# Mutations in a minibinder against a CARD-containing speck-like protein

The target was apoptosis-associated speck-like protein containing a CARD, isoform X1, from Atheriniformes.

Target sequence: MPPKSIRKCLDGILGSLSKENFDKFVHELVQRQQEPRVLRNRVEGKRYWQVVEVMIQTFTENTAVDVAMELLEEIDLSCEAEELGKSARSCGYKPPSGPSDAGAAGPPPAAAGGPPPERHFVDTHRTALIQDLSLVDPILDVLRGEGVINPEMYNNIRAERTPQNKMRKLFEYLDAMGEEGKDVFLSALKDQQPFLYNKLCSSAQVSK

Starting minibinder: SSIKLKDLTVGQVMRAVRRYVKNGDPIFKELLEEDDDLEELESLIKYLIQYAKDDDEPKIVKLLEKYLERVIKRRAAAQ

Predicted complex (target, then binder):
């Protein structure tokens, strides 16, 4: 299930950044010369969710997404920028591309059955994750520590003989618990396997 | 290893809150009581309240408002 608000979209992305990348993000935010500007003293030394609030207060929700995506691109985090844009559109975010969005005034997306949401990263890359993610157990440790999987699930997954079967079993559990479990998995993947994460993002980008 | 509230994402903290409400899992309460940065804690709880309102979770909103009041009192008393 996608985040229910632009605030959640923003804190999900900023909270997923390494300390280094978050510091780069804040630096670029303060250095941004386009009005309205964010003064250093409002964001320096602040936690990421405090920075989200400063951005929403300064730019309003829709523009805060635009600025965040711009800054993510500037620090070479294009995959995160695309992910933010996708999730924010589910929350009513309107990109600033102007007349090319003339069709955006079409039928309301709140019709029964809802609009076709973008698939979760885990679902888009399910086969590649099964094939390429070999170090499953460290991610399982994170999921257990986060309470996404209980000790019984943890043991069942670890008992599988191959990383591929571990991933298949894990996805069976994640599919049963909704999108929040997949969000935690994605966060752990970004943290522990950044090269694989970036590789999968590049594979999706090649088709554009 | 000792995990602190400052080491968790908003989503992680909210999951701990939900486990506390649903199952009585003490992790959220313990982390909150051990945190001595009361200014940041007040700010975090205010943020979490908005997060829970976005999810339409009134039991969690009520719980967090209770803890917010306690943190505000602790902060005022700690001058």

Every structure and effect described here was computed rather than measured.

## Glutamine in place of Tyr47

Glutamine in place of Tyr47, on the binder's third helix, was predicted to be severely damaging. The tyrosine had rested against the target's Arg7, Asp11, Trp49 and Glu53 and made a hydrogen bond to Asp11. The mutant could not be placed reliably on the target. Glutamine can form hydrogen bonds too, but it probably could not replace the broad, flat surface of the ring.

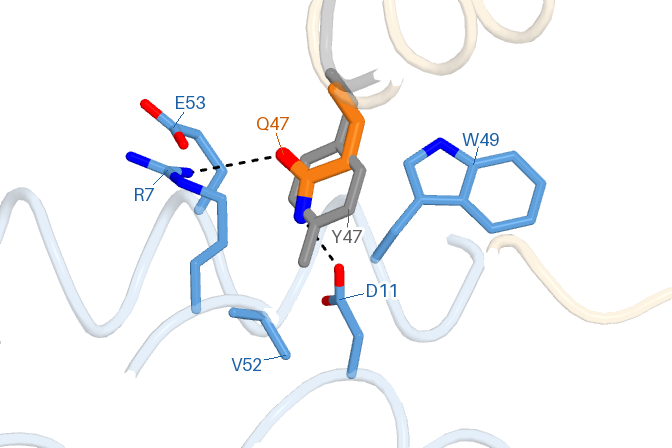
Binder Tyr47 (gray) and the glutamine replacing it (orange), with target Arg7, Asp11, Trp49, Val52 and Glu53 in blue. The close-ups each come from a single predicted structure, whose polar contacts are dashed; some don't hold up in repeat predictions, and the text doesn't count them.

## Glutamine in place of Ser43

A turn earlier on that helix, glutamine in place of Ser43 was predicted to be neutral. Like serine, it touched the target's Trp49 and hydrogen-bonded to the target's Gln50. Elsewhere, binder Tyr51 gained contact with target Asp11, while binder Gln12 lost its hold on target Glu146. The extra length brought no evident advantage, and the starting design was retained.

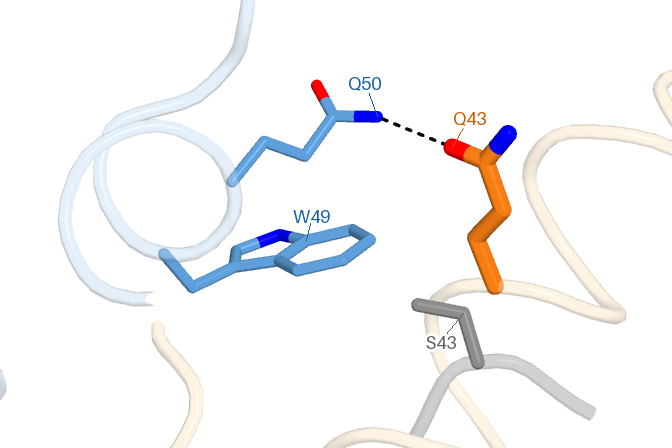
Glutamine in place of binder Ser43, beside target Trp49 and Gln50.

## Glutamate in place of Ser43

With glutamate in place of Ser43, predicted affinity rose, and this mutant became the best design so far. It kept the contacts with target Trp49 and Gln50 and showed the same changes elsewhere as the glutamine mutant, so contacts alone did not explain the gain. Since the two side chains are similar in size, the negative charge may have mattered, perhaps by complementing the target's Arg47 from a distance.

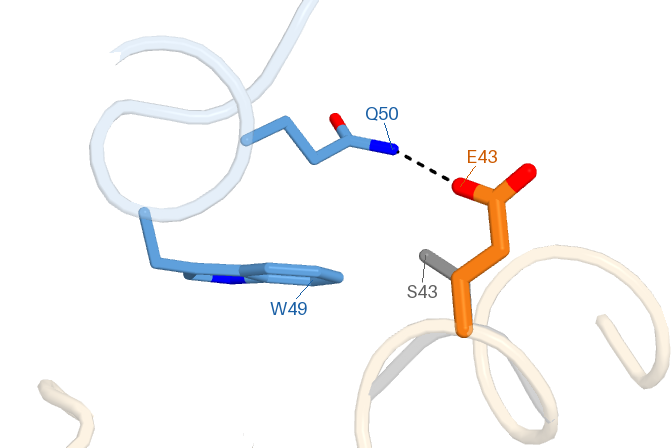
Glutamate in place of binder Ser43, with target Trp49 and Gln50 and the old binder overlaid on the new pose.

## Aspartate in place of Tyr51

Aspartate in place of Tyr51, further along the third helix, was predicted to be tolerated but was not kept. The tyrosine had lain against target Lys8 and Asp11. Aspartate formed a salt bridge with the lysine but brought its charge close to that of Asp11, and binder Val10 and Asp55 lost some packing. These gains and losses may have cancelled.

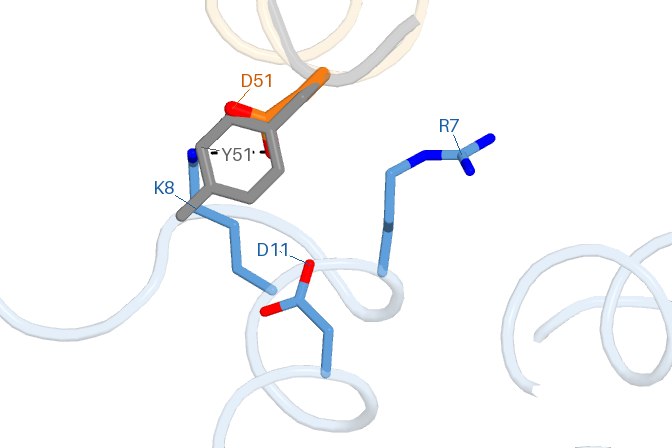
Aspartate in place of binder Tyr51, overlaid in the new pose with target Arg7, Lys8 and Asp11.

## Lysine in place of Arg19

Predicted affinity hardly moved with lysine in place of Arg19, on the binder's first helix. The arginine had hydrogen-bonded to the backbone of target Glu146 in the starting design, but it had no persistent partner in the best design so far, and lysine found none either. A backbone hydrogen bond appeared between binder Leu8 and target Arg47 without evident benefit. Arginine stayed.

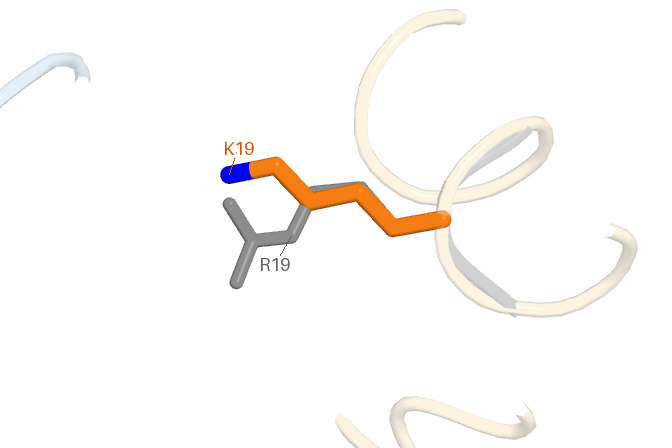
Lysine in place of binder Arg19, overlaid in the new pose, with no target residue close enough to draw.

## Lysine in place of Glu40

Lysine in place of Glu40, on the third helix, was expected to reduce affinity sharply. The glutamate had formed a salt bridge with target Arg47 while leaning on target Trp49, and the mutant had no convincing bound arrangement. Reversing the charge presumably turned an attraction to the arginine into repulsion.

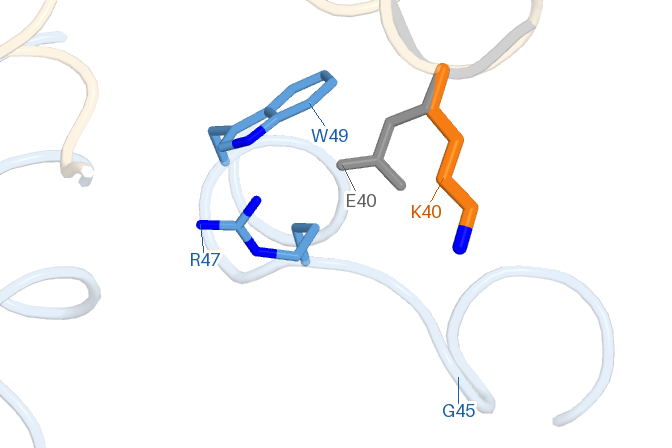
Lysine in place of binder Glu40, laid onto the earlier pose with target Gly45, Arg47 and Trp49.

## Glutamine in place of Tyr47, alongside Glu43

Glutamine in place of Tyr47, now in the binder carrying Glu43, was again predicted to be strongly deleterious. Without the ring's packing against target Arg7, Asp11, Trp49 and Glu53, or its hydroxyl's bond to Asp11, no dependable complex emerged. Whatever Glu43 contributed, it evidently could not compensate.

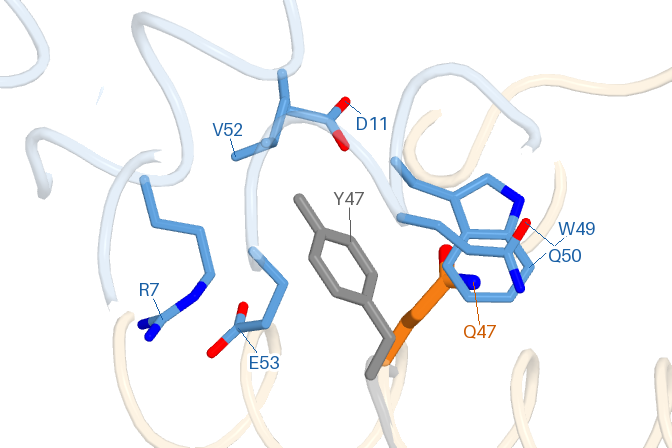
Glutamine in place of binder Tyr47, laid onto the earlier pose with target Arg7, Asp11, Trp49, Gln50, Val52 and Glu53.

## Leucine in place of Ile45

Leucine in place of Ile45, also on the third helix, was predicted to be advantageous and was carried forward with Glu43. Neither side chain made a lasting contact with the target, so the interface offered no direct explanation. Leucine generally suits a helix better than the beta-branched isoleucine and may have steadied the segment bearing binder Leu44 and Tyr47.

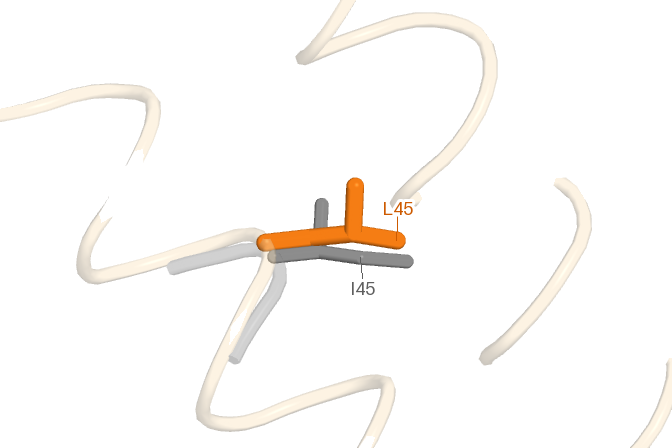
Leucine in place of binder Ile45, with no target residue near enough to show.

## Aspartate in place of Glu40

With aspartate in place of Glu40, predicted affinity fell. The shorter acid still formed the salt bridge with target Arg47 but no longer lay against target Trp49. Charge thus seemed to be only part of this residue's job, with glutamate's extra methylene probably supplying the reach to meet the indole ring as well.

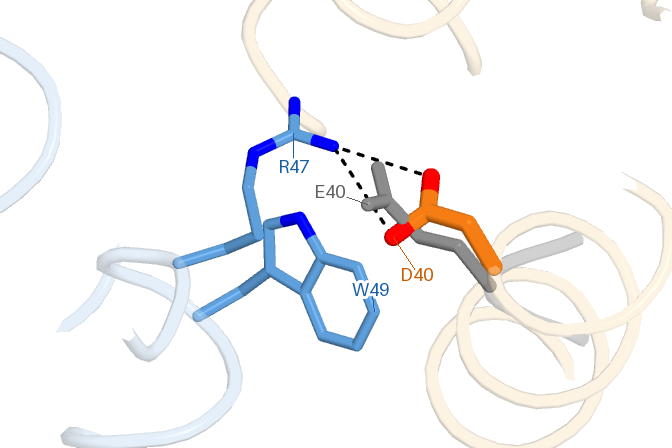
Aspartate in place of binder Glu40, overlaid in the new pose with target Arg47 and Trp49.

## Serine in place of Glu40

Serine in place of Glu40 was predicted to be highly damaging, and the binder's position on the target became uncertain. Small and uncharged, serine was unlikely to reproduce either the salt bridge to target Arg47 or the contact with target Trp49. That would explain why it fared worse than aspartate, which preserved the charge. Glutamate remained.

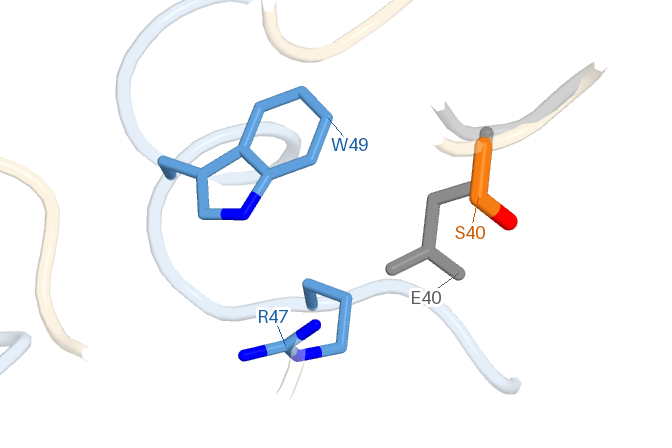
Serine in place of binder Glu40, laid onto the earlier pose with target Arg47 and Trp49.

## Asparagine in place of Ser2

In the binder's N-terminal loop, asparagine in place of Ser2 left predicted affinity essentially unchanged and was not adopted. Neither residue engaged the target consistently, so exchanging one small polar side chain for another probably had little to disturb.

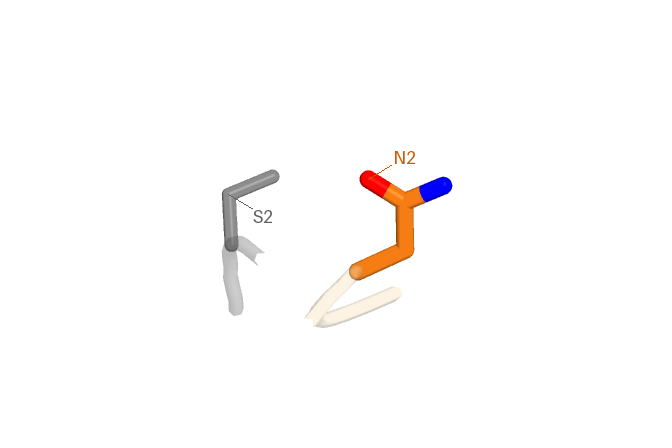
Asparagine in place of binder Ser2, with no target residue within drawing range.

## Glutamate in place of Asp54

Glutamate in place of Asp54, on the third helix, was expected to reduce affinity greatly. Aspartate had nestled against target Ser5, hydrogen-bonded to it and formed a salt bridge with target Arg7. Glutamate kept the polar links but packed against Arg7 instead, and the binder shifted. Packing was lost between binder Val10 and target Asp11, binder Glu40 and target Trp49, and binder Asp55 and target Lys8. The longer side chain seemed to be accommodated at the expense of the wider interface.

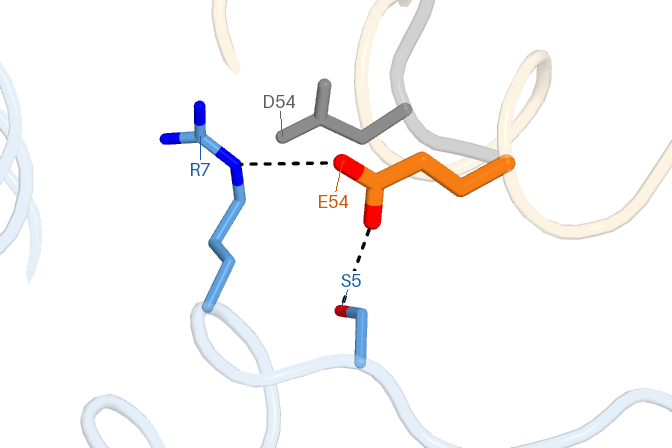
Glutamate in place of binder Asp54, beside target Ser5 and Arg7.

## Proline in place of Gly11

Near the start of the first helix, proline in place of Gly11 was predicted to be beneficial, and it joined Glu43 and Leu45 in the best design so far. Glycine had only grazed target Asp11, whereas proline also brushed target Tyr48 and Glu180. Such light contacts may not have been the whole explanation. Proline often fits well in a helix's first turn, and it may have stiffened the backbone beside binder Val10, which hydrogen-bonded to target Tyr48.

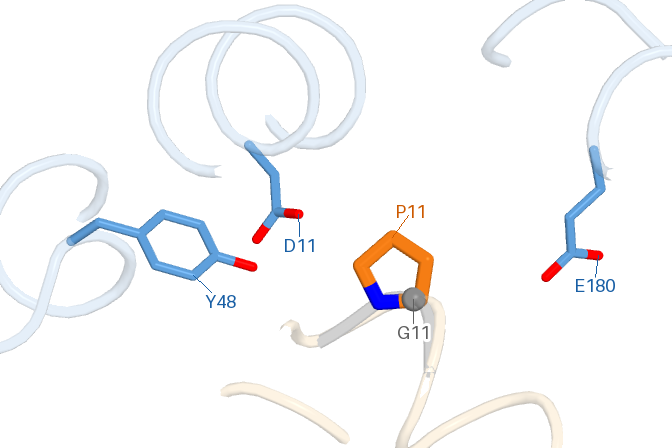
Proline in place of binder Gly11, overlaid in the new pose with target Asp11, Tyr48 and Glu180.

## Alanine in place of Ile27

The mutant with alanine in place of Ile27, on the second helix, was predicted to bind about as well as the best design so far. Neither residue had a regular partner on the target, which probably explains why trimming the side chain mattered so little. Isoleucine was retained.

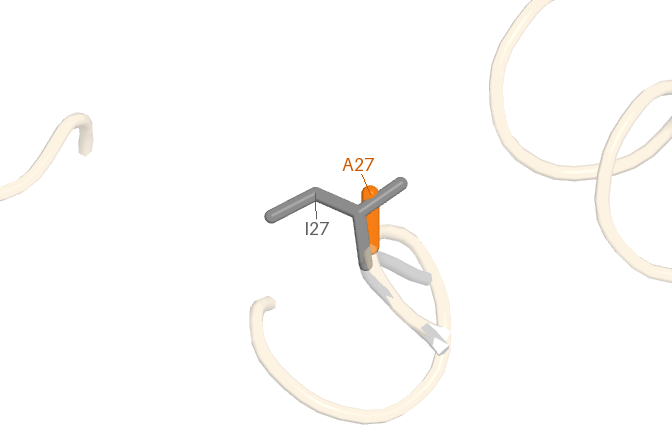
Alanine in place of binder Ile27, with no target residue close enough to appear.

## Methionine in place of Leu48

Methionine in place of the binder's Leu48 was predicted to be neutral and was not carried forward. Although next to Tyr47 on the third helix, this position made no sustained target contact with either side chain. Binder Val10 lost its packing against target Asp11, apparently at little cost.

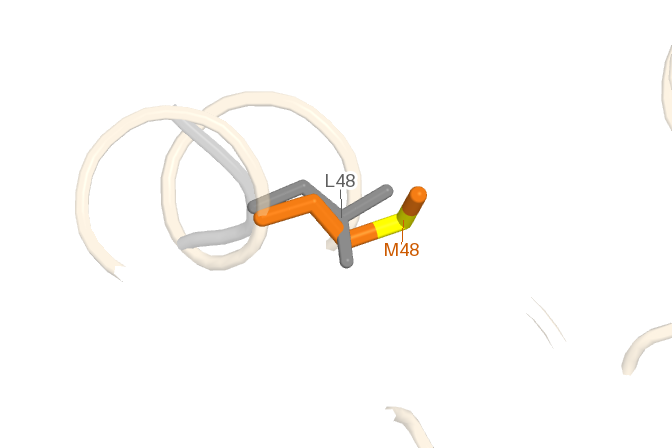
Methionine in place of binder Leu48, with no target residue near enough to draw.

## Lysine in place of Arg18

On the first helix, lysine in place of Arg18 was predicted to be tolerated. Arginine had formed a salt bridge with target Glu180, while the shorter lysine found no stable partner. That bridge therefore seemed to contribute little, as is common for ion pairs exposed to water. With no gain from the mutation, arginine stayed.

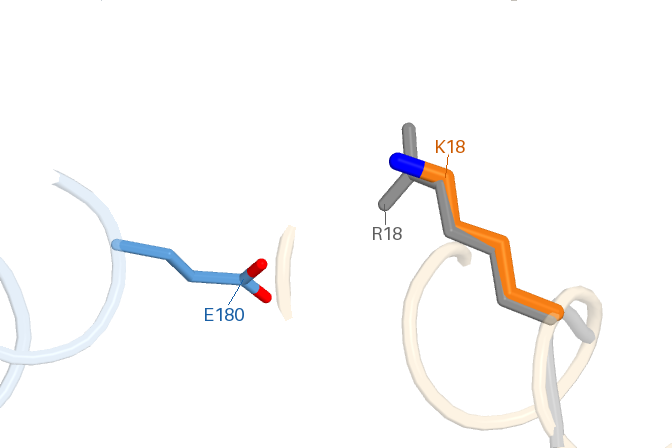
Lysine in place of binder Arg18, shown with target Glu180.

## Tryptophan in place of Tyr47

With tryptophan in place of Tyr47, predicted affinity fell steeply. The tyrosine had been fitting among target Arg7, Asp11, Trp49, Val52 and Glu53, still hydrogen-bonded to Asp11, whereas the mutant gave no trustworthy complex. The indole was probably too bulky, and it lacked the hydroxyl. Together with the glutamine mutants, this suggested that neither aromaticity nor hydrogen bonding alone was enough.

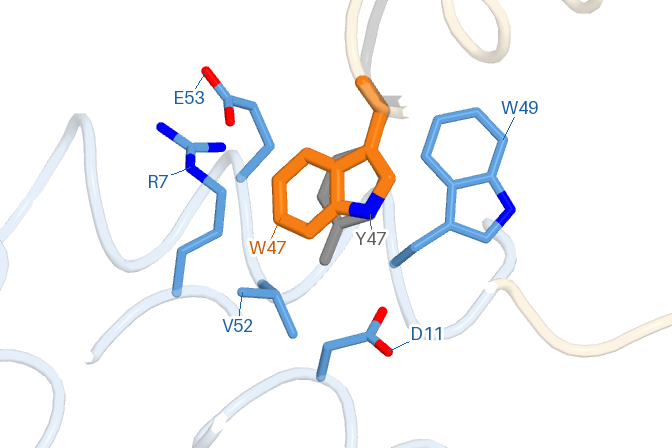
Tryptophan in place of binder Tyr47, with target Arg7, Asp11, Trp49, Val52 and Glu53.

## Glutamate in place of Asp54, alongside Pro11

Glutamate in place of Asp54, this time in the binder carrying Pro11, was predicted to be deleterious, though less so than before, and was not kept. It preserved aspartate's hydrogen bond and packing with target Ser5 and the salt bridge with target Arg7, so the contacts did not account for the loss. Holding a longer, more flexible side chain in the same interactions may have carried a cost.

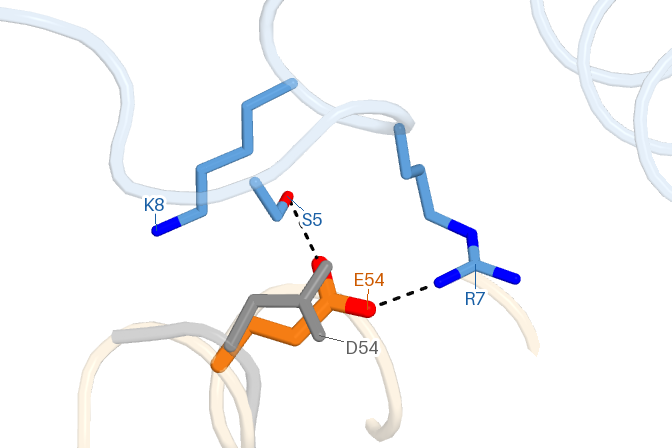
Glutamate in place of binder Asp54, with target Ser5, Arg7 and Lys8.

## The final design

The best design overall combined proline in place of Gly11, glutamate in place of Ser43 and leucine in place of Ile45. Together they were expected to enhance affinity greatly over the starting design.

Final sequence: SSIKLKDLTVPQVMRAVRRYVKNGDPIFKELLEEDDDLEELEELLKYLIQYAKDDDEPKIVKLLEKYLERVIKRRAAAQ

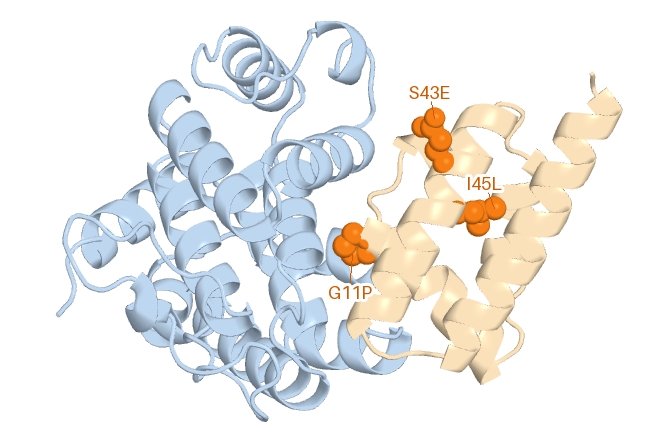
The final complex, with the target pale blue, the binder pale orange, and binder side chains Pro11, Glu43 and Leu45 as orange spheres.

## What this target wants from a binder

The predictions favored an interface carried by the binder's third helix, laid across the target's Trp49 and the surface around its Arg7 and Asp11. Binder position 47 called for tyrosine, with a ring to pack and a hydroxyl for target Asp11. Position 40 did best with glutamate, which reached both Arg47 and Trp49 on the target, while position 54 preferred the shorter aspartate against target Ser5 and Arg7. The length of each acid appeared to matter, not just its charge.

The predicted gains came from around these anchors: glutamate at binder position 43, facing target Trp49 and Gln50, and leucine at 45 and proline at 11, which may have acted through the binder's own conformation. Binder positions 2, 18, 19, 27, 48 and 51 each tolerated the one substitution tried.

The predictions argued against glutamine or tryptophan at binder position 47, against shortening the acid or removing or reversing its charge at 40, and against lengthening the acid at 54, even when its salt bridge survived.